Nanobody substitutions against MtrB

The surface this nanobody covers on MtrB, a transcription attenuation protein from Paenibacillus, consists of strands and adjoining loops that mix hydrophobic, polar and charged side chains.

Target: MEPTNSDFIVIKAKDQGVQVIGLTRGQDTKFHHTEKLDRNEVLIVQFTDHTSAIKVRGKAVIMTKHGQIETDQ

Starting binder: QVQLVESGGGLAQAGGSLRLSCAASGRSISDLIIAWFRQPPGKEREFVAAGIAATGVTYYADSVKGRFTISRDNAKNTVYLQMNSLKPEDTAVYYCAAVPVSKNEPLRRFQYWGQGTQVTVSS

The two are predicted to dock like this:
Amino acid sequence: MEPTNSDFIVIKAKDQGVQVIGLTRGQDTKFHHTEKLDRNEVLIVQFTDHTSAIKVRGKAVIMTKHGQIETDQ
Amino acid sequence: QVQLVESGGGLAQAGGSLRLSCAASGRSISDLIIAWFRQPPGKEREFVAAGIAATGVTYYADSVKGRFTISRDNAKNTVYLQMNSLKPEDTAVYYCAAVPVSKNEPLRRFQYWGQGTQVTVSS
Repeated sequence: MEPTNSDFIVIKAKDQGVQVIGLTRGQDTKFHHTEKLDRNEVLIVQFTDHTSAIKVRGKAVIMTKHGQIETDQ
Repeated sequence: QVQLVESGGGLAQAGGSLRLSCAASGRSISDLIIAWFRQPPGKEREFVAAGIAATGVTYYADSVKGRFTISRDNAKNTVYLQMNSLKPEDTAVYYCAAVPVSKNEPLRRFQYWGQGTQVTVSS
């Protein structure tokens, strides 16, 4: 997934224990932000000049402007 | 503090249409990410659609794509969900939810929720 500065994505956990890990950049480029989601929780990921990537661990649906992606683990 | 009030629910026939409104107060919708969720009877709450005012980008669950449209009226500080080609499986309590746009916290949950409005679709 290649984010842009104006994009966001929506992540819905299909199971308990889903992890979303983000790298927030700017004055503190080593900052990591991690969220753990319960089943059916929804997380918004905003991509900006300071936020360049995420990792998703566990079963989730990732909704993007280009379509949905399922992370079947 | 943000308050959200849904309206426009009711009874519809299969194939029919309804428009839900989410009136926001306390903050401009231009500063918010606003989404619609629904909770069908006996099921967990599920995502329906989201819109970001800053980018104009909208996202839809596969189950409603092509049938539902999210839109907004900034002057009325209101977000809409136009529901067309309604099916009995669209029967649910529909909730609007919001979170402020942030540049420093990329991973966000919806913080503000409305009370919900019932939509019932009969065959």

All structures, and all judgments of stronger, weaker or unchanged binding, are computed rather than measured. Numbering runs sequentially along each chain, not by an antibody scheme. Each design modifies the best so far, called the incumbent.

1. Binder Thr55, in CDR2, rests against target Ser6. Can the T55Y variant out-bind the starting design? Prediction: No, it ties. Tyrosine keeps that contact and reaches target Phe8, while binder Leu107 loses target Thr34. The larger ring brings no apparent net benefit, and threonine stays.

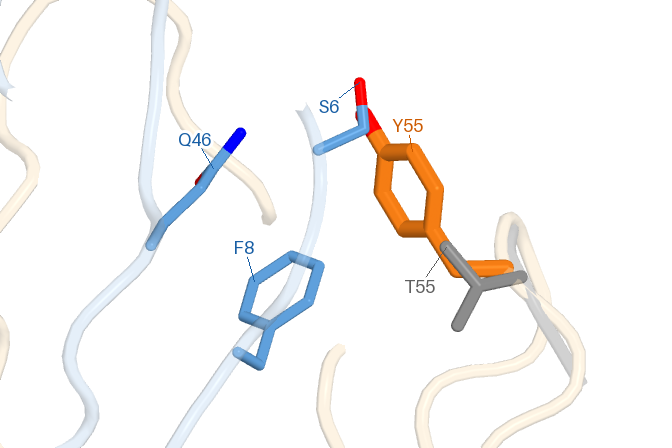
T55Y beside target Ser6, Phe8 and Gln46, with the old side chain gray, the new one orange and target residues blue. Throughout, dashed lines are the polar contacts of just the one model drawn; a bond that most other predictions lack is treated as absent in the text.

2. Binder Ile52, in CDR2, lies against target Phe8. Is it fair to say that I52N outperforms the incumbent? Prediction: Yes, by a wide margin, and it becomes the incumbent. Asparagine still meets Phe8, and binder Tyr59 gains target Ile9. A polar side chain may suit this loop better, though the contacts hardly explain so large a gain.

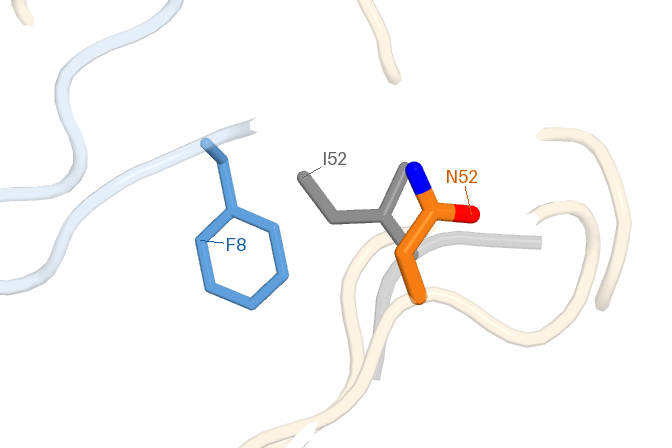
I52N beside target Phe8.

3. Binder Glu105, in CDR3, has no lasting target contact. Does the E105Q variant hold on as well as the incumbent? Prediction: Yes, about as well, and the incumbent stays. Glutamine also finds no partner, and binder Glu44 loses its salt bridge to target Arg39. Neither that bridge nor the charge at 105 seems essential.

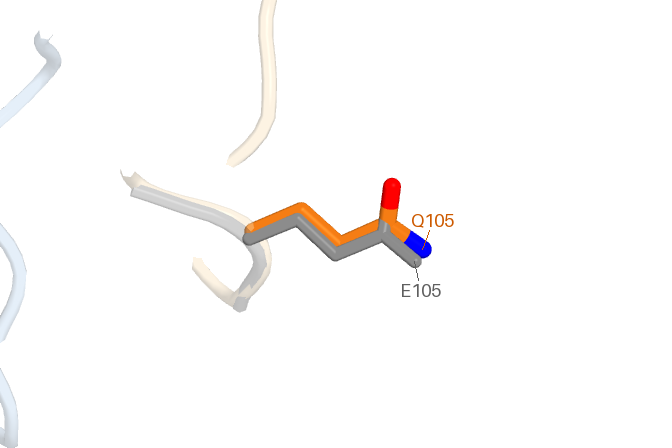
E105Q, with no target residue near enough to draw.

4. Binder Ile33, in CDR1, touches target Phe8, Ile44 and Gln46. Would the I33L variant bind less well than the incumbent? Prediction: Yes, far less well. Leucine retains only Phe8, and several CDR2 and framework contacts shift. Since both side chains are hydrophobic and equal in size, the branching pattern probably matters.

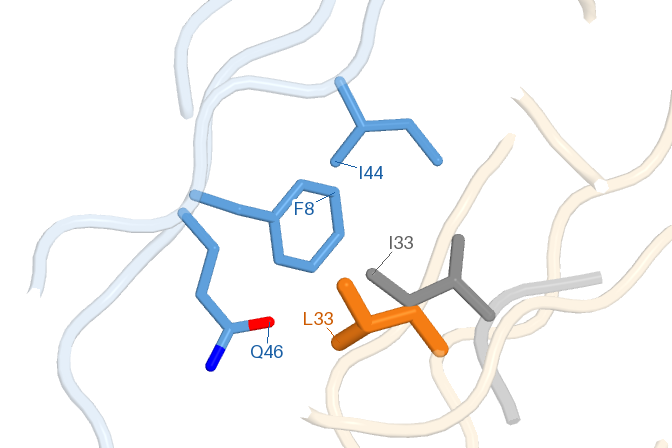
I33L beside target Phe8, Ile44 and Gln46.

5. In the incumbent, binder Thr55 only grazes target Ser6. Does T55I enhance binding? Prediction: No, it reduces binding. Isoleucine brushes target Ser6 and Asp7. This polar loop may prefer a neighbor with a hydroxyl, which both threonine and the tolerated tyrosine carry.

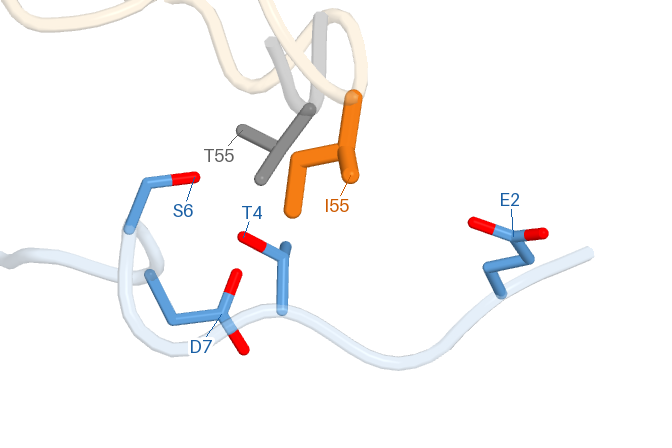
T55I beside target Glu2, Thr4, Ser6 and Asp7.

6. Binder Ile33 touches target Phe8, Ile44 and Gln46, and binder Gly51 grazes Phe8. Binder Tyr59 hydrogen-bonds to the target backbone at Phe8 and Lys65, and the backbone of binder Ser102 bonds to Gln46. Were the binder to carry I33L, G51Y, Y59E and S102P, how would it fare? Prediction: Likely far worse than the incumbent. No reliable bound arrangement emerges, so new contacts cannot be read. I33L, harmful alone, plausibly contributes.

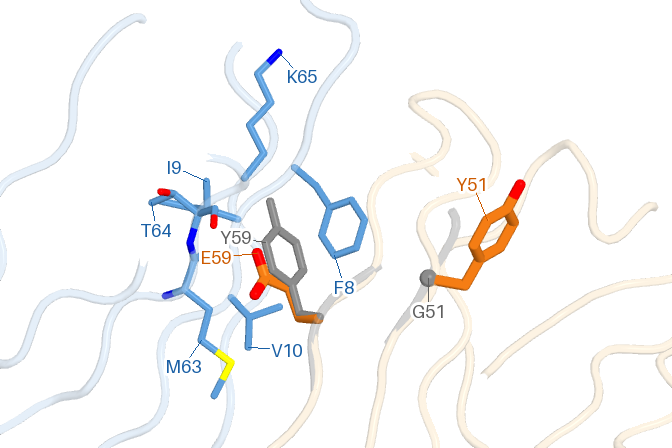
Y59E and G51Y laid onto the earlier design's pose, near target Phe8, Val10, Met63 and Lys65.

7. Binder Arg109, in CDR3, forms salt bridges with target Glu35 and Glu41 and hydrogen-bonds to the backbone of target Lys36. Can R109Y out-bind the incumbent? Prediction: No, it falls short. Tyrosine hydrogen-bonds to Glu35 and lies against target Leu37 and Leu43, which apparently cannot replace a positive charge at this acidic patch.

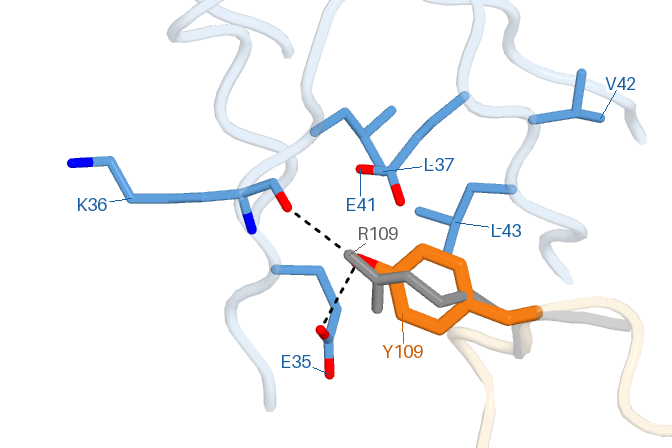
R109Y among target Glu35, Lys36, Leu37, Glu41 and Leu43.

8. Binder Ser30 has no stable contact, Val57 meets target Phe8, and binder Val101 and Asn104 graze target Gln46 and Thr48, respectively. Is it true that S30R, V57T, V101T and N104Y together outperform the incumbent? Prediction: Yes, and all four are carried forward. Thr57 keeps Phe8 and hydrogen-bonds to target Asp7, while Thr101 settles against Gln46. Arg30 remains free and Tyr104 only grazes Thr48. The threonines, polar but shaped like valine, are plausible contributors, though no substitution is isolated.

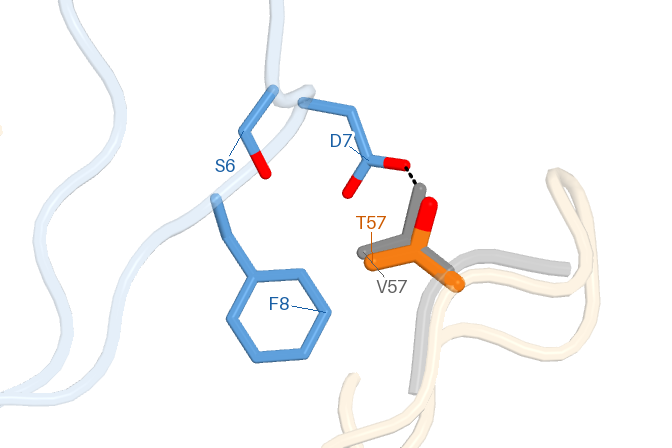
V57T beside target Ser6, Asp7 and Phe8.

9. Binder Asn52 meets target Asp7 and Phe8, while binder Pro100 and Tyr104 skim target Gln46 and Thr48, respectively. Binder Arg108 pairs backbones with target Ile44 and hydrogen-bonds to Gln46. With N52D, P100L, Y104D and R108S, does the binder hold on as well as before? Prediction: No, far less well. Ser108 keeps the backbone pairing but loses Gln46, although the Leu100 backbone gains a bond there. Asp104 grazes target His33, and binder Asp52 and Thr55 lose Asp7. Repulsion between Asp52 and Asp7 is one possible cause.

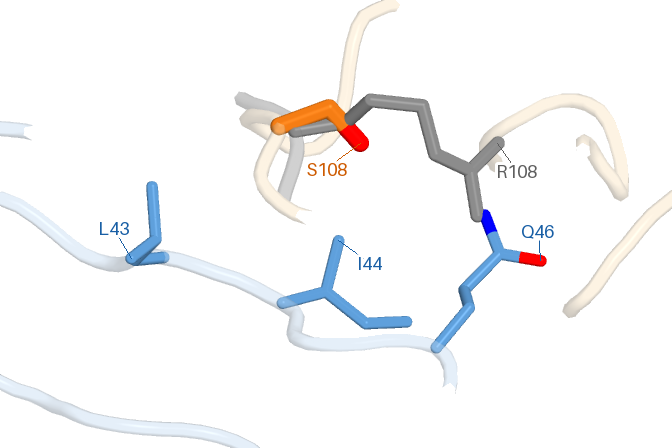
R108S beside target Leu43, Ile44 and Gln46.

10. Binder Phe110, in CDR3, rests on target Ile44. Would F110Y bind less well than the incumbent? Prediction: Yes, less well. Tyrosine keeps Ile44, but binder Ile33 loses it, while binder Leu107 gains target Thr34. The added hydroxyl may disturb a snug hydrophobic cluster.

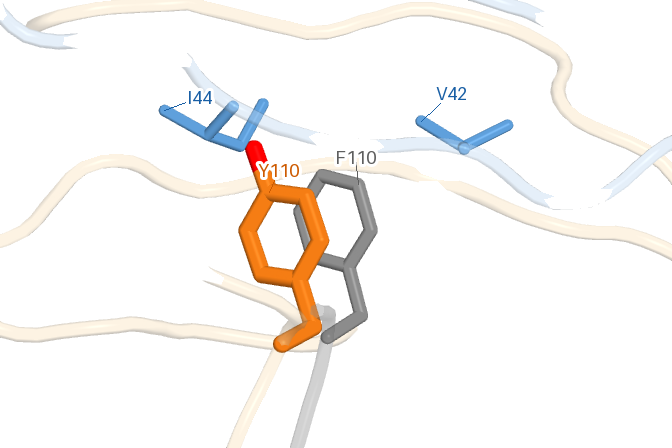
F110Y beside target Val42 and Ile44.

11. Binder Thr57 contacts target Asp7 and Phe8, and binder Tyr59 bonds twice to the target backbone. Binder Ser102 and Arg108 both bond to target Gln46. Do T57N, Y59W, S102Q and R108T enhance binding? Prediction: No, they greatly reduce it. Trp59 loses both hydrogen bonds, Asn57 loses Phe8 and Thr108 loses Gln46, though Gln102 keeps its bond. The lost bonds may matter, but blame cannot be apportioned.

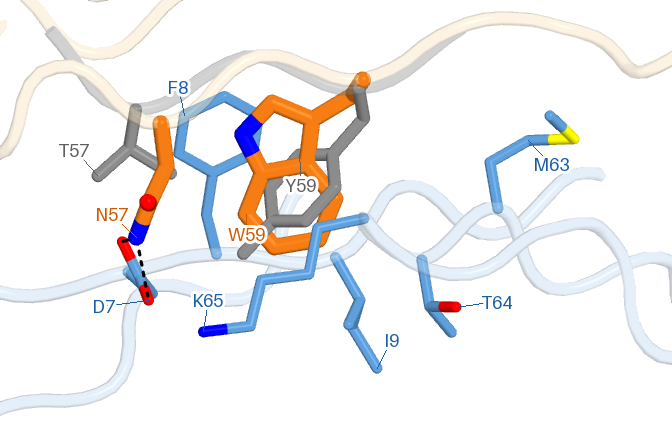
Y59W and T57N near target Asp7, Phe8, Thr64 and Lys65, with the old binder laid onto the new pose.

12. Binder Arg109 still bridges target Glu35 and Glu41. Were the binder to carry R109K, how would it fare? Prediction: Likely on par with the incumbent, so arginine stays. Lysine gives up the Glu35 bridge but keeps Glu41 and the bond to the backbone of target Lys36. Tyrosine lacked both, suggesting that these are the more useful interactions.

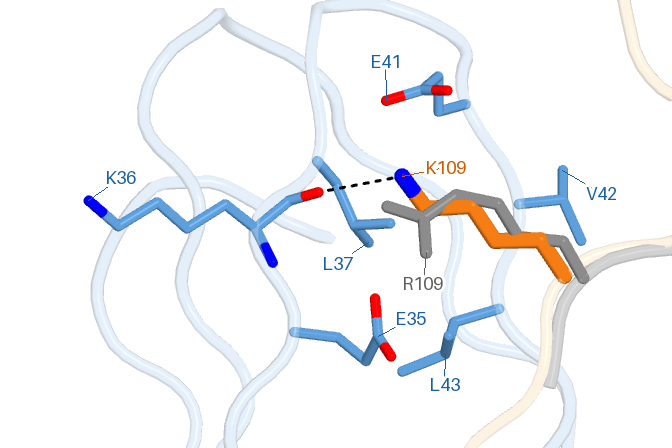
R109K among target Glu35, Lys36 and Glu41.

13. Binder Tyr59 bonds to target Phe8 and Lys65, binder Arg108 and Phe110 engage target Ile44, and binder Arg109 holds the acidic patch. Can a design with Y59I, R108P, R109G and F110Y out-bind the incumbent? Prediction: No, it falls far short. Ile59 fills the site without hydrogen bonds, positions 108 to 110 lose steady contact, and binder Pro106 loses its backbone bond to target Gln46. Proline lacks a backbone NH and glycine adds flexibility, which may help loosen CDR3.

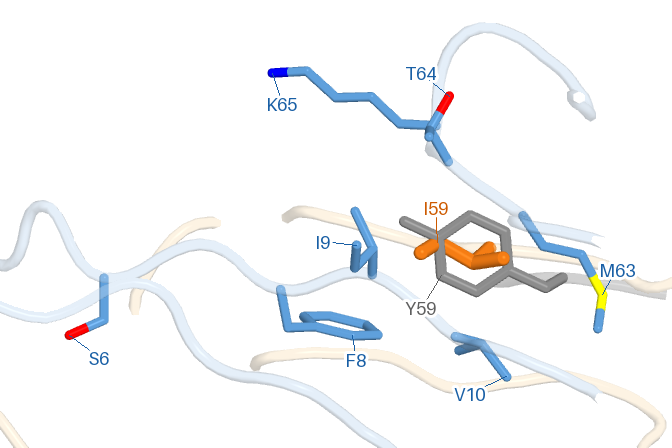
Y59I among target Phe8, Ile9, Val10, Met63, Thr64 and Lys65.

14. Binder Ile33 and Tyr59 both touch target Phe8, and binder Thr55 bonds to target Asp7. Binder Leu107 nestles among target Val20, His33, Glu35, Leu43 and Val45. Is it fair to say that I33T, T55I, Y59R and L107V together outperform the incumbent? Prediction: No, they underperform badly. Thr33 keeps only target Ile44, Ile55 disengages, and Val107 loses His33 and Leu43. Arg59 gains a salt bridge to Asp7, apparently too little to offset the combined losses.

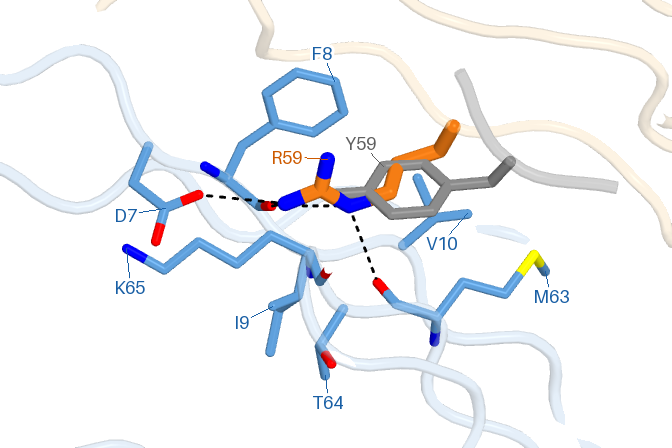
Y59R beside target Asp7, Phe8, Val10 and Lys65.

15. Binder Asn52 and Tyr59 meet target Phe8, binder Thr101 meets target Gln46, and binder Leu107 sits against the target's strands. With N52D, Y59R, T101V and L107P, does the binder hold on as well as before? Prediction: No, less well. Asp52 and Val101 make only glancing contact. Arg59 bridges to target Asp7 but leaves target Ile9, Val10 and Met63, and Pro107 reaches only target Val20, Gly22 and Val45. Thinner packing at several sites is a plausible cause.

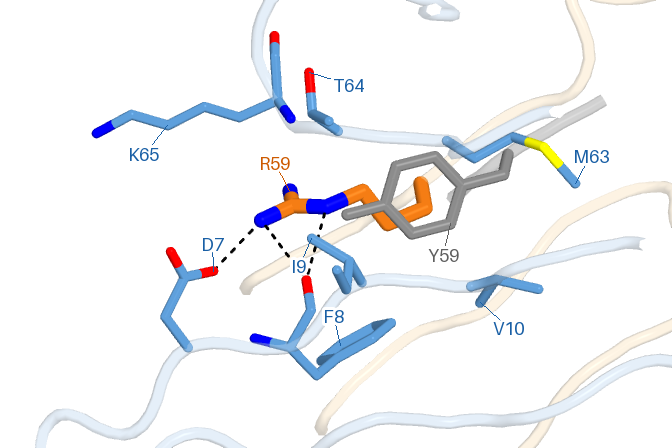
Y59R among target Asp7, Phe8, Met63, Thr64 and Lys65.

16. Binder Thr57 bonds to target Asp7, binder Thr101 and Pro106 engage target Gln46, and binder Leu107 lies among target Val20, Leu43 and Val45. Would a design with T57L, T101D, P106G and L107M bind less well than the incumbent? Prediction: Yes, far less well. Met107 reaches further and Asp101 bonds to Gln46, but binder Leu57 and Thr55 lack the Asp7 bonds. Gly106 keeps its backbone bond yet loses target Thr48 and Thr51. Lost polar contacts and a floppier loop may outweigh the gains.

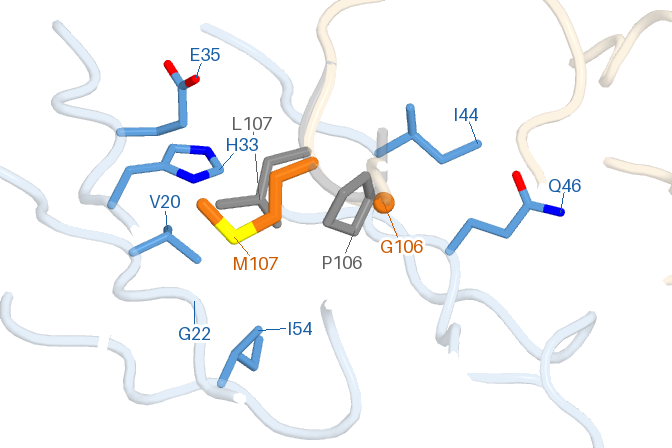
L107M and P106G near target Val20, Gly22, His33, Glu35 and Gln46.

The best overall is design 8, which carries S30R, I52N, V57T, V101T and N104Y and is predicted to bind far better than the start.

Final binder: QVQLVESGGGLAQAGGSLRLSCAASGRSIRDLIIAWFRQPPGKEREFVAAGNAATGTTYYADSVKGRFTISRDNAKNTVYLQMNSLKPEDTAVYYCAAVPTSKYEPLRRFQYWGQGTQVTVSS

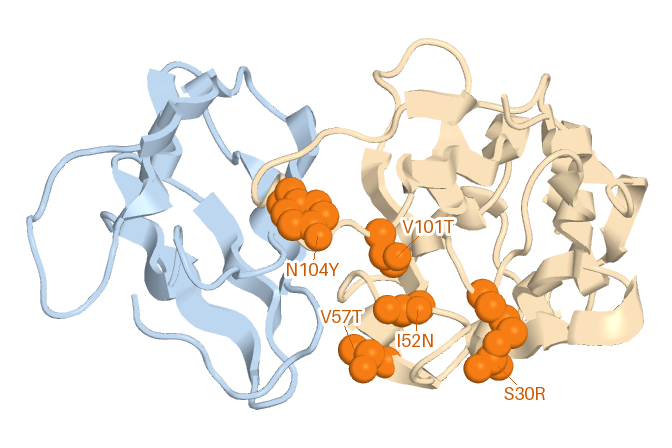
The final complex, with the target pale blue, the binder pale orange and side chains that differ from the start as orange spheres.

What does this target want? The predictions favor small, neutral polar side chains facing the target's Asp7 and Phe8 loop: binder Asn52, the clearest single gain, with Thr55 and Thr57. They also favor binder Tyr59, which combines ring packing with hydrogen bonds to the target backbone, although it is replaced only in groups.

Over the strands, the preferred binder has Ile33 and Phe110 against target Ile44, supported by its own Leu107 and the untested framework residues Phe37 and Phe47. Binder Pro106 and Arg108 pair with the target backbone, and position 109 does best with arginine or lysine facing target Glu41.

The predictions argue against I33L, T55I, R109Y and F110Y individually. Less certainly, because the substitutions come in groups, they discourage aspartate at binder position 52 and new glycines or prolines from 106 to 109.